Engineer: The target is a bacterial glutaredoxin, a small redox protein. What is the site like?

Analyst: It spans helices and neighbouring loops, with exposed aromatic, polar and positively charged side chains. Every structure and binding outcome here is predicted rather than measured.

Engineer: The target sequence is: MQDEVRSRIDELIKNNRVMVFMKGNKVFPSCGFSAQVVQILKHHGAEFETFNVLSDPDVRAGIKEYSDWPTIPQVYVDGEFVGGCDIVTDMHNSGELQKVLVVES

The starting design, an 81-residue minibinder, is: GSEKLFDYGSEEEFAAFMRSQFREAFSIAKAQGFTKKEWREEAFSLLDLAEADVENPKDYPIELLALKIMKRLVDEVIAEN

The predicted pose of the binder on its target:
């Protein structure tokens, strides 16, 4: 992965407490798994930002290397990789996702 | 893989889920002043990008089927309004 691409990914993750790399965008997910992640985050009332990896092939490849995770979507919270659709769904169903998403003031 | 496959046994469940997502998306776009034509152009632009991402259609028939369904759902949602 090029240093420029890594820096772009770092900035997205650092500048957005909850950051989602997905197919499509927040309003129009273009993949069922991406849509499910967005729906779950909306259900929790989370403030989050999205990046459509299909618009940038370097980020699409880079984000998989960055997390060592082979699939899209990918969710980051407080600078840390949380998981893809399966993990986020499991955490939602168990109540663990709410704990990760809670903002301490 | 979650990005390639998400429900083997239920095309109907996938379609119902994505239809509800697209109804919400159209409702938001309409409130922002988008026409049916403008929303369709944006939706198909995003879906065409996703379709172009499928490198070998013989190896990923389920992904292509999902995209075909989603394009049909966009037009069905428009027709409802």
């Amino acid at each position: 992965m090029q240093d420029e691409v890594r820096s772009r990914i770092d900035e997205l993750i650092k500048n957005n407490r909850v950051m989602v790399f997905m197919k499509g965008n927040k309003v129009f997910p273009s993949c069922g798994f991406s849509a499910q992640v967005v729906q779950i985050l909306k259900h929790h009332g989370a403030e989050f930002e999205t990046f459509n990896v299909l618009s940038d092939p370097d980020v699409r490849a880079g984000i998989k290397e960055y997390s060592d995770w082979p699939t899209i979507p990918q969710v980051y919270v407080d600078g840390e990789f949380v998981g893809g659709c399966d993990i986020v769904t499991d955490m939602h169903n168990s109540g663990e996702l709410q704990k990760v998403l809670v903002v301490e003031s | 893989g979650s990005e390639k496959l998400f429900d083997y046994g239920s095309e109907e469940e996938f379609a119902a889920f994505m239809r509800s997502q697209f109804r919400e998306a159209f409702s938001i776009a309409k409130a922002q002043g988008f026409t049916k034509k403008e929303w369709r152009e944006e939706a198909f632009s995003l879906l065409d990008l996703a379709e172009a991402d499928v490198e070998n259609p013989k190896d990923y028939p389920i992904e292509l089927l999902a995209l075909k369904i989603m394009k049909r759902l966009v037009d069905e949602v428009i027709a409802e309004n």

What do Ser2Tyr and Phe17Thr do to this binder?

Analyst: They are predicted to weaken binding greatly. Loop residue 2 loses target Phe33. In helix 1, Phe17 lies against target Ala35, Gln36 and Gln39, whereas threonine only grazes Gln39. Losing the ring plausibly matters, but either substitution could be responsible.

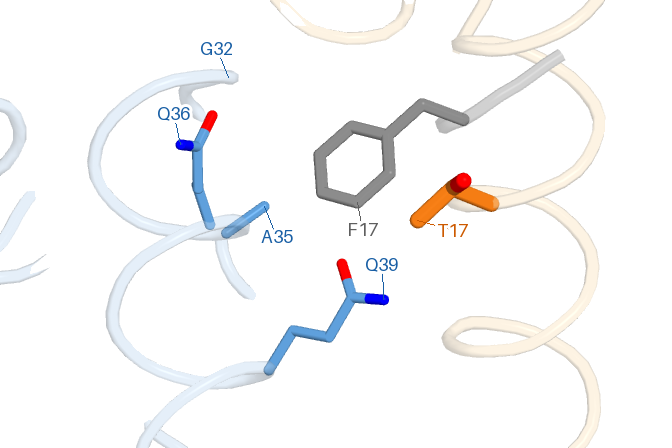
Phe17Thr with target Gly32, Ala35, Gln36 and Gln39, showing the old side chain in gray, the new in orange and target residues in blue. The close-ups each come from a single predicted structure, whose polar contacts are dashed; the discussion ignores those that don't recur across predictions.

Engineer: What about Phe6Ile with Ala25Gln?

Analyst: That design is a far poorer predicted binder. Originally, loop residue Phe6 covers target Gly32 and Phe33, and Ala25 in helix 1 meets target Val27. The variant cannot be placed reliably, so its contacts offer no explanation.

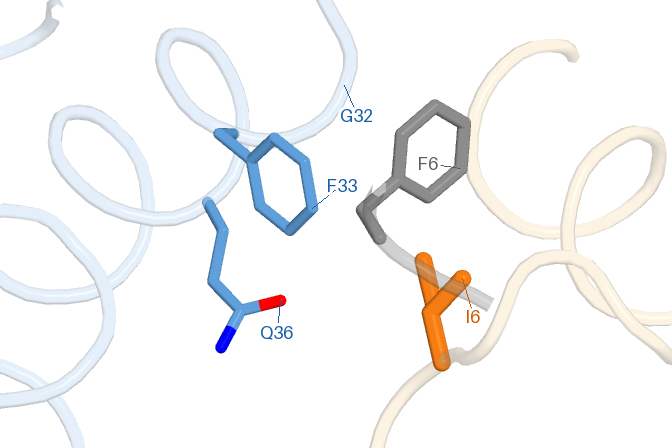
Phe6Ile, overlaid on the earlier pose, with target Gly32, Phe33 and Gln36.

Engineer: And Leu49Glu, in helix 2?

Analyst: It is predicted to strengthen binding. Both side chains rest on target Leu54, but the pose shifts: binder Tyr8 gains target Gln39, Ile40 and a hydrogen bond to His43, while helix 1 loses contacts with target Ala35 and Gln36. The benefit may come from that repositioning. This becomes the parent sequence, on which new designs are built.

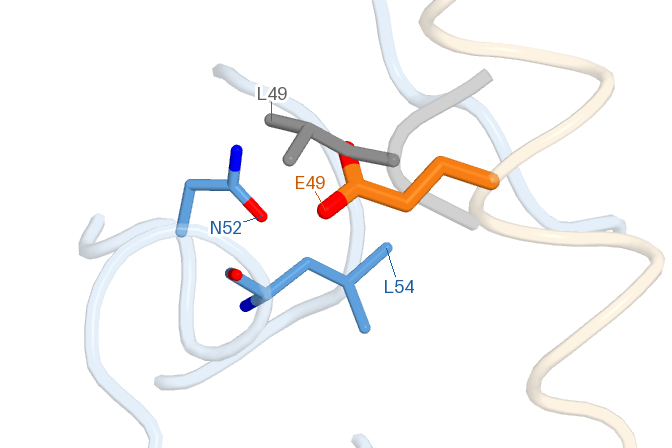
Leu49Glu with target Asn52 and Leu54.

Engineer: How do Glu13Lys and Asp59Asn fare?

Analyst: They underperform badly in silico. Position 13 in helix 1 loses a faint contact with target Gln39, and position 59 in helix 3 leaves target Phe33. Binder Glu63 also loses its hydrogen bond to the target's Gly32 backbone. Both substitutions make the binder less negative, which may suit this site's lysines and arginine poorly.

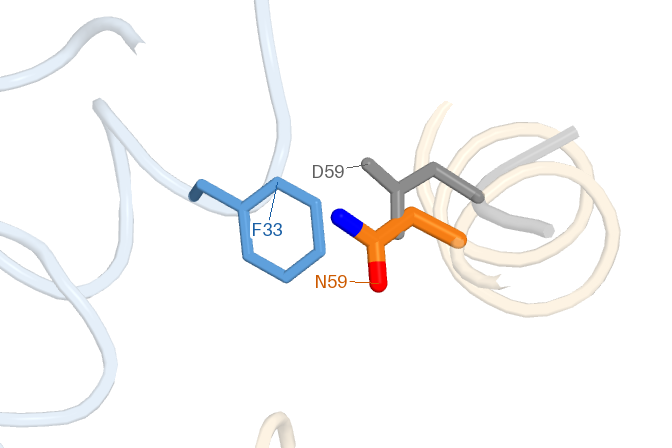
Asp59Asn with target Phe33.

Engineer: What does Glu13Phe do alone?

Analyst: It is expected to hurt considerably. The ring finds no lasting contact where glutamate brushed target Gln39. The pose shifts, restoring helix 1 contacts with target Ala35 and Gln36 but separating binder Tyr8 from target Gln39, Ile40 and His43. Local contacts don't explain the shift.

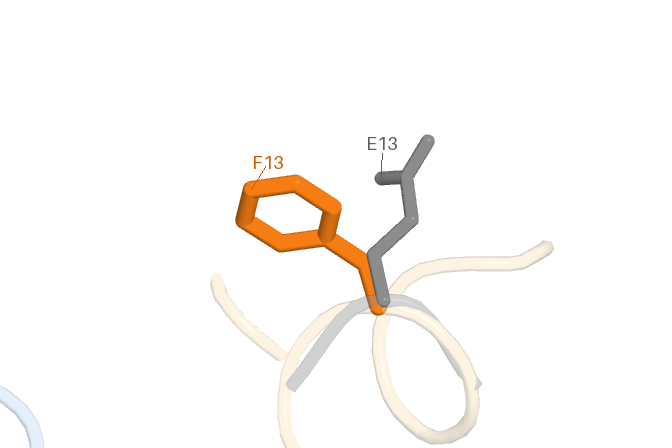
Glu13Phe, with the old binder overlaid on the new pose and no target residue close enough to draw.

Engineer: And Asp53Tyr, in helix 2?

Analyst: The design is predicted to bind far more weakly. Asp53 forms salt bridges with target Lys23 and Arg60 and touches Leu54. With tyrosine, no dependable pose emerges, probably because a bulky neutral ring cannot replace that charge pairing.

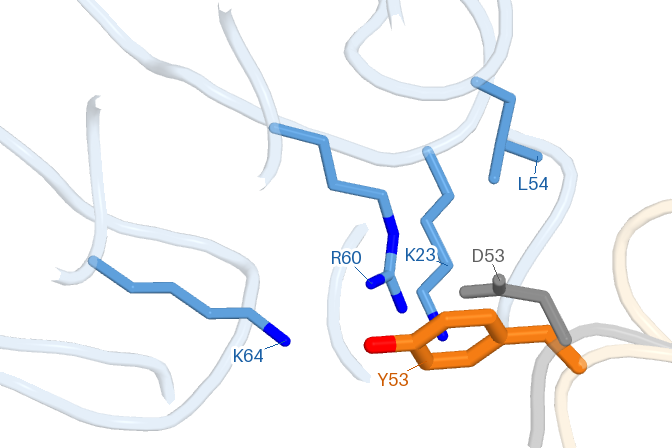
Asp53Tyr, overlaid on the earlier pose, with target Lys23, Leu54, Arg60 and Lys64.

Engineer: What about Ala43Ile, in the same helix?

Analyst: It is predicted to weaken binding sharply. Either residue touches target Phe28, but with isoleucine the binder shifts, gaining helix 1 contacts while its Tyr8 loses target Gln39, Ile40 and His43. The branched side chain may be too large for the parent's fit.

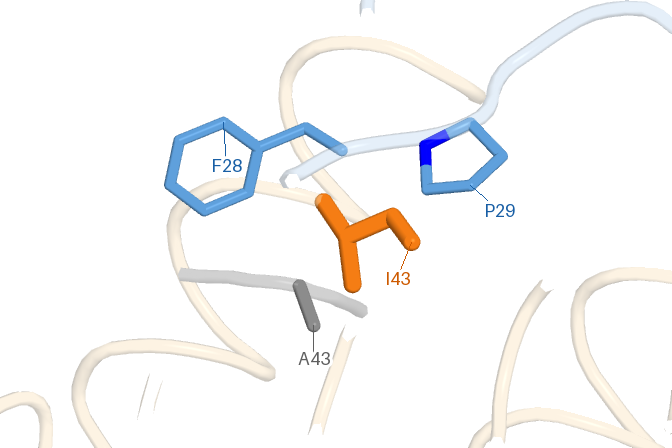
Ala43Ile with target Phe28 and Pro29.

Engineer: One turn along, what happens with Leu47His?

Analyst: It gives a much poorer predicted binder. Leucine nestles against target Phe28 and Ser30, while the histidine variant has no trustworthy placement. A polar ring probably matches that phenylalanine less well than a greasy chain does.

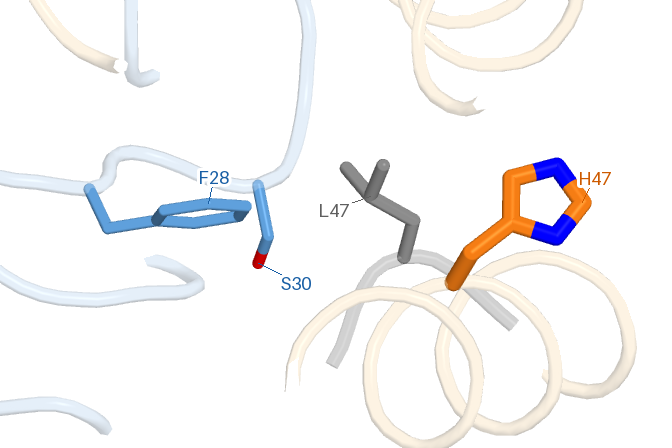
Leu47His, overlaid on the earlier pose, with target Phe28 and Ser30.

Engineer: And Glu55Asp, in the loop after helix 2?

Analyst: It is expected to hurt. Glutamate makes salt bridges with target Arg60 and Lys64, whereas aspartate holds no stable contact. Binder Tyr8 also loses contacts, though helix 1 gains some. The charge is unchanged, so the shorter reach is the likely problem.

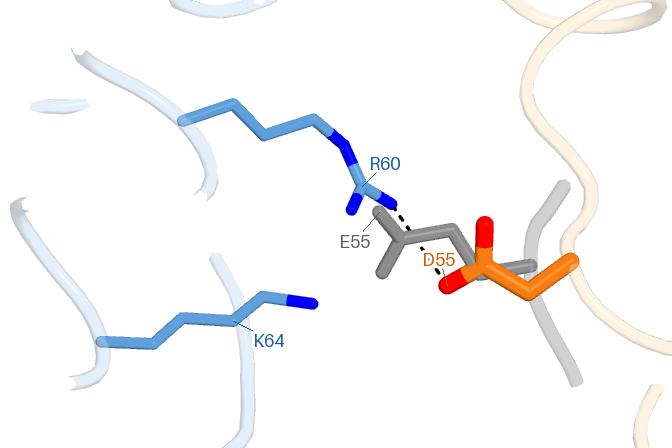
Glu55Asp with target Arg60 and Lys64, the old binder overlaid on the new pose.

Engineer: How does Tyr8Lys, in the opening loop, compare?

Analyst: It underperforms in silico. Tyrosine lies against target Gln39, Ile40, His43 and His92, hydrogen bonding to His43. Lysine keeps none of this, suggesting that the patch prefers a broad ring to a flexible, charged chain.

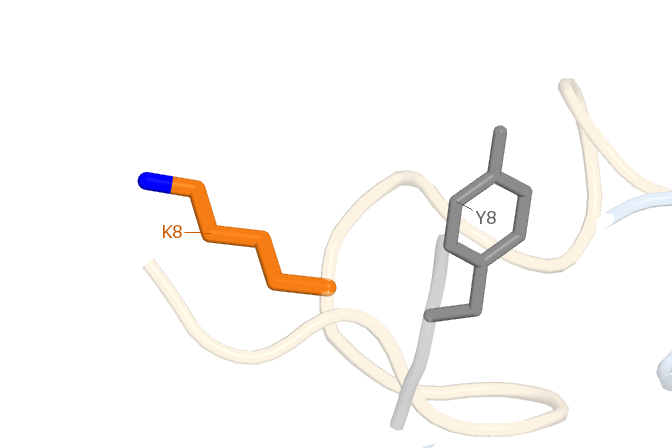
Tyr8Lys, with the old binder overlaid on the new pose and no target residue close enough to draw.

Engineer: What about Ala50Leu, in helix 2?

Analyst: That design is predicted to bind much more weakly. Alanine sits against target Ser30, and with leucine the placement becomes uncertain. There is probably too little room for a larger side chain.

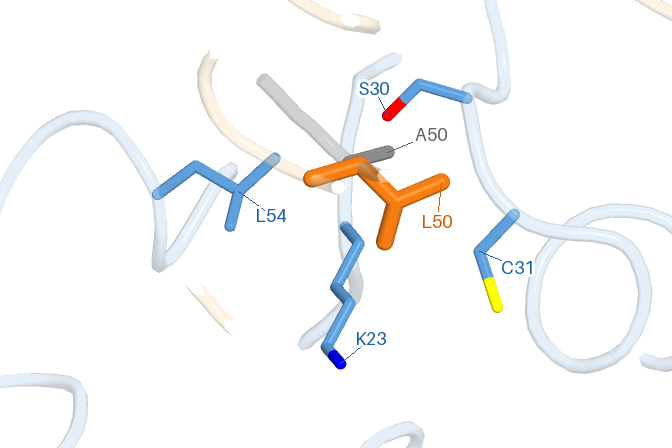
Ala50Leu with target Lys23, Ser30, Cys31 and Leu54.

Engineer: And Glu49Phe together with Glu63Phe?

Analyst: They are expected to hurt severely. Binder Glu49 touches target Leu54, while Glu63 in helix 3 meets target Phe33 and hydrogen bonds to the Gly32 backbone. The variant has no reliable pose. Phenylalanine side chains offer neither that bond nor negative charge, but the two effects cannot be separated.

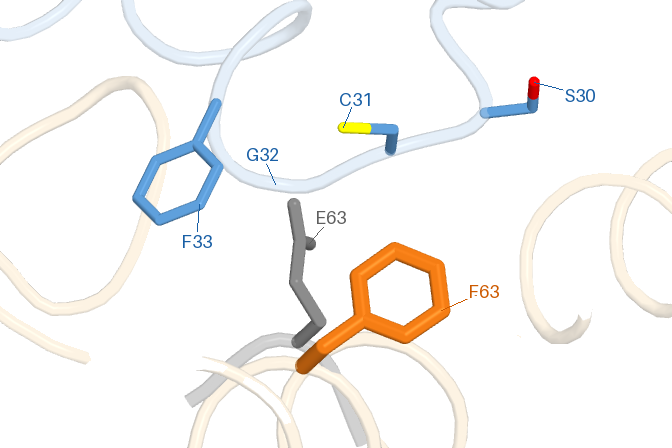
Glu63Phe, overlaid on the earlier pose, with target Ser30, Cys31, Gly32 and Phe33.

Engineer: How do Gly9Met and Leu46Glu fare?

Analyst: They outperform the parent sequence in silico. Loop residue Met9 reaches target Gln39, where glycine had no lasting contact. In helix 2, Glu46 keeps leucine's contact with target Phe28 and adds hydrogen bonds to target Ser30, Asn52 and the Gly24 backbone. Its carbon stem seems to suit the ring and its carboxylate the polar rim. Binder Tyr8 also switches its hydrogen bond from target His43 to Gln39. Neither substitution can take sole credit, and both join Glu49 in the parent sequence.

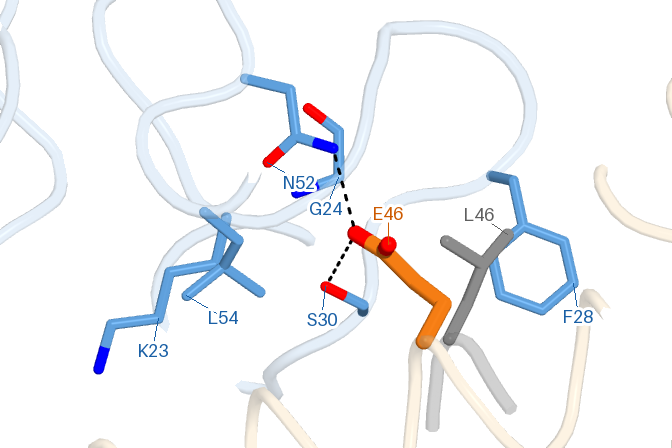
Leu46Glu with target Gly24, Phe28, Ser30 and Asn52.

Engineer: What about Glu51Leu, also in helix 2?

Analyst: It is predicted to bind more tightly and is carried forward. Neither residue steadily touches the target, so direct contacts don't explain this. Binder Ala50 gains target Lys23 and binder Ile62 gains target Phe33, while binder Phe14 loses target Ala35, suggesting an indirect adjustment.

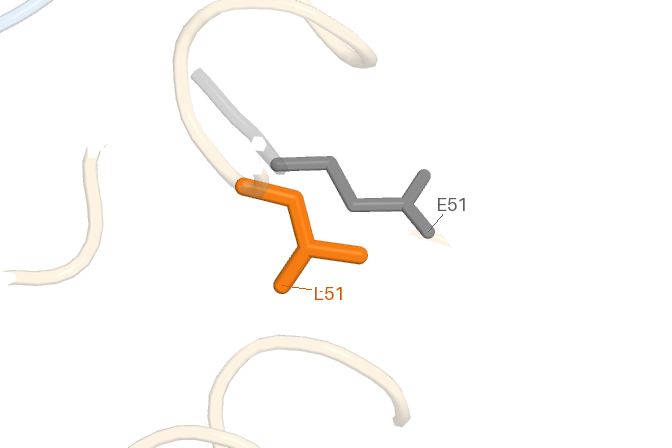
Glu51Leu, with no target residue close enough to draw.

Engineer: And Tyr8Asn with Phe17Leu?

Analyst: The pair makes a far poorer predicted binder. Tyr8 spans target Gln36, Gln39, Ile40, Thr89 and His92, but asparagine retains only Thr89. Phe17 covers target Ala35, Val38 and Gln39, but leucine retains only Gln39. Both smaller side chains cover less surface, and either may account for the drop.

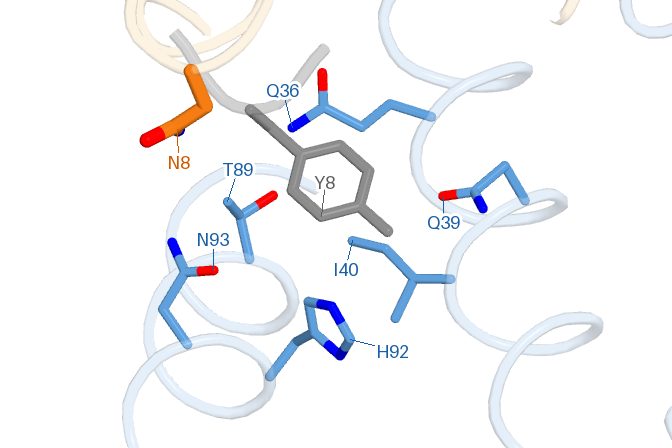
Tyr8Asn with target Gln36, Gln39, Ile40, Thr89 and His92.

Engineer: What do Leu5Phe and Glu46His do?

Analyst: They are predicted to weaken binding. Loop residue 5 touches target Gly32, Phe33 and Gln36 either way. His46 only skims target Phe28 and Ser30 and loses glutamate's hydrogen bonds. That looks the likelier cause, though it isn't isolated.

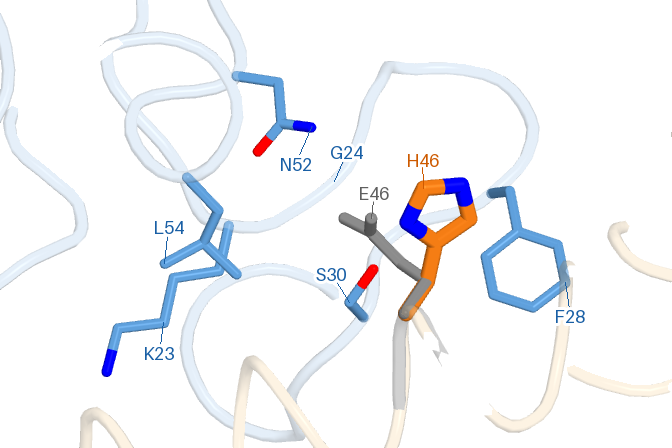
Glu46His with target Gly24, Phe28, Ser30 and Asn52.

Engineer: Which design comes out best overall?

Analyst: The one carrying Gly9Met, Leu46Glu, Leu49Glu and Glu51Leu, a far better predicted binder than the start. Its sequence is: GSEKLFDYMSEEEFAAFMRSQFREAFSIAKAQGFTKKEWREEAFSELDEALADVENPKDYPIELLALKIMKRLVDEVIAEN

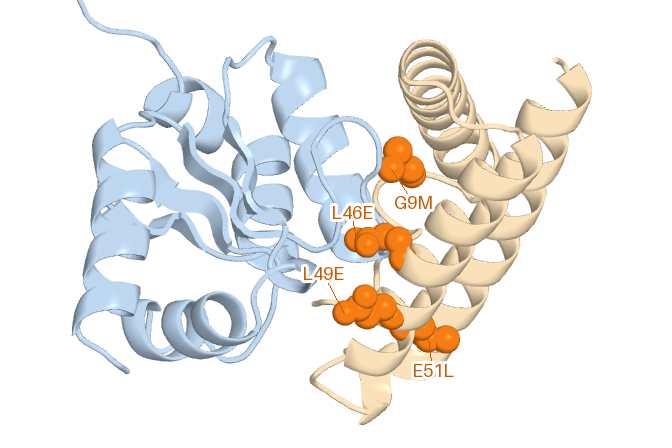
The final complex, with the target pale blue, the binder pale orange and side chains that differ from the start as orange spheres.

Engineer: So what does this target want from a binder?

Analyst: The predictions favor a close-fitting nonpolar cradle for target Phe28, built from binder Phe22, Trp39, Leu47 and Val74, with small alanines at binder positions 43 and 50.

They also favor well-placed acids. Binder Asp53 and the longer Glu55 pair with the target's Lys23, Arg60 and Lys64 patch, while binder Glu46 and Glu63 accept hydrogen bonds. Binder Tyr8 and Phe17 spread aromatic rings over the target helix around Gln39, with binder Met9 alongside. Glu49 and Leu51 in the binder are expected to help, apparently indirectly. Support for binder positions 9, 17, 46 and 63 is less certain because it comes from paired substitutions.

On the binder, the predictions argue against bulk at 43 or 50, histidine at 47, shortening Glu55, removing the ring at 8 or the charge at 53, and replacing Glu13 merely because it has little contact with the target.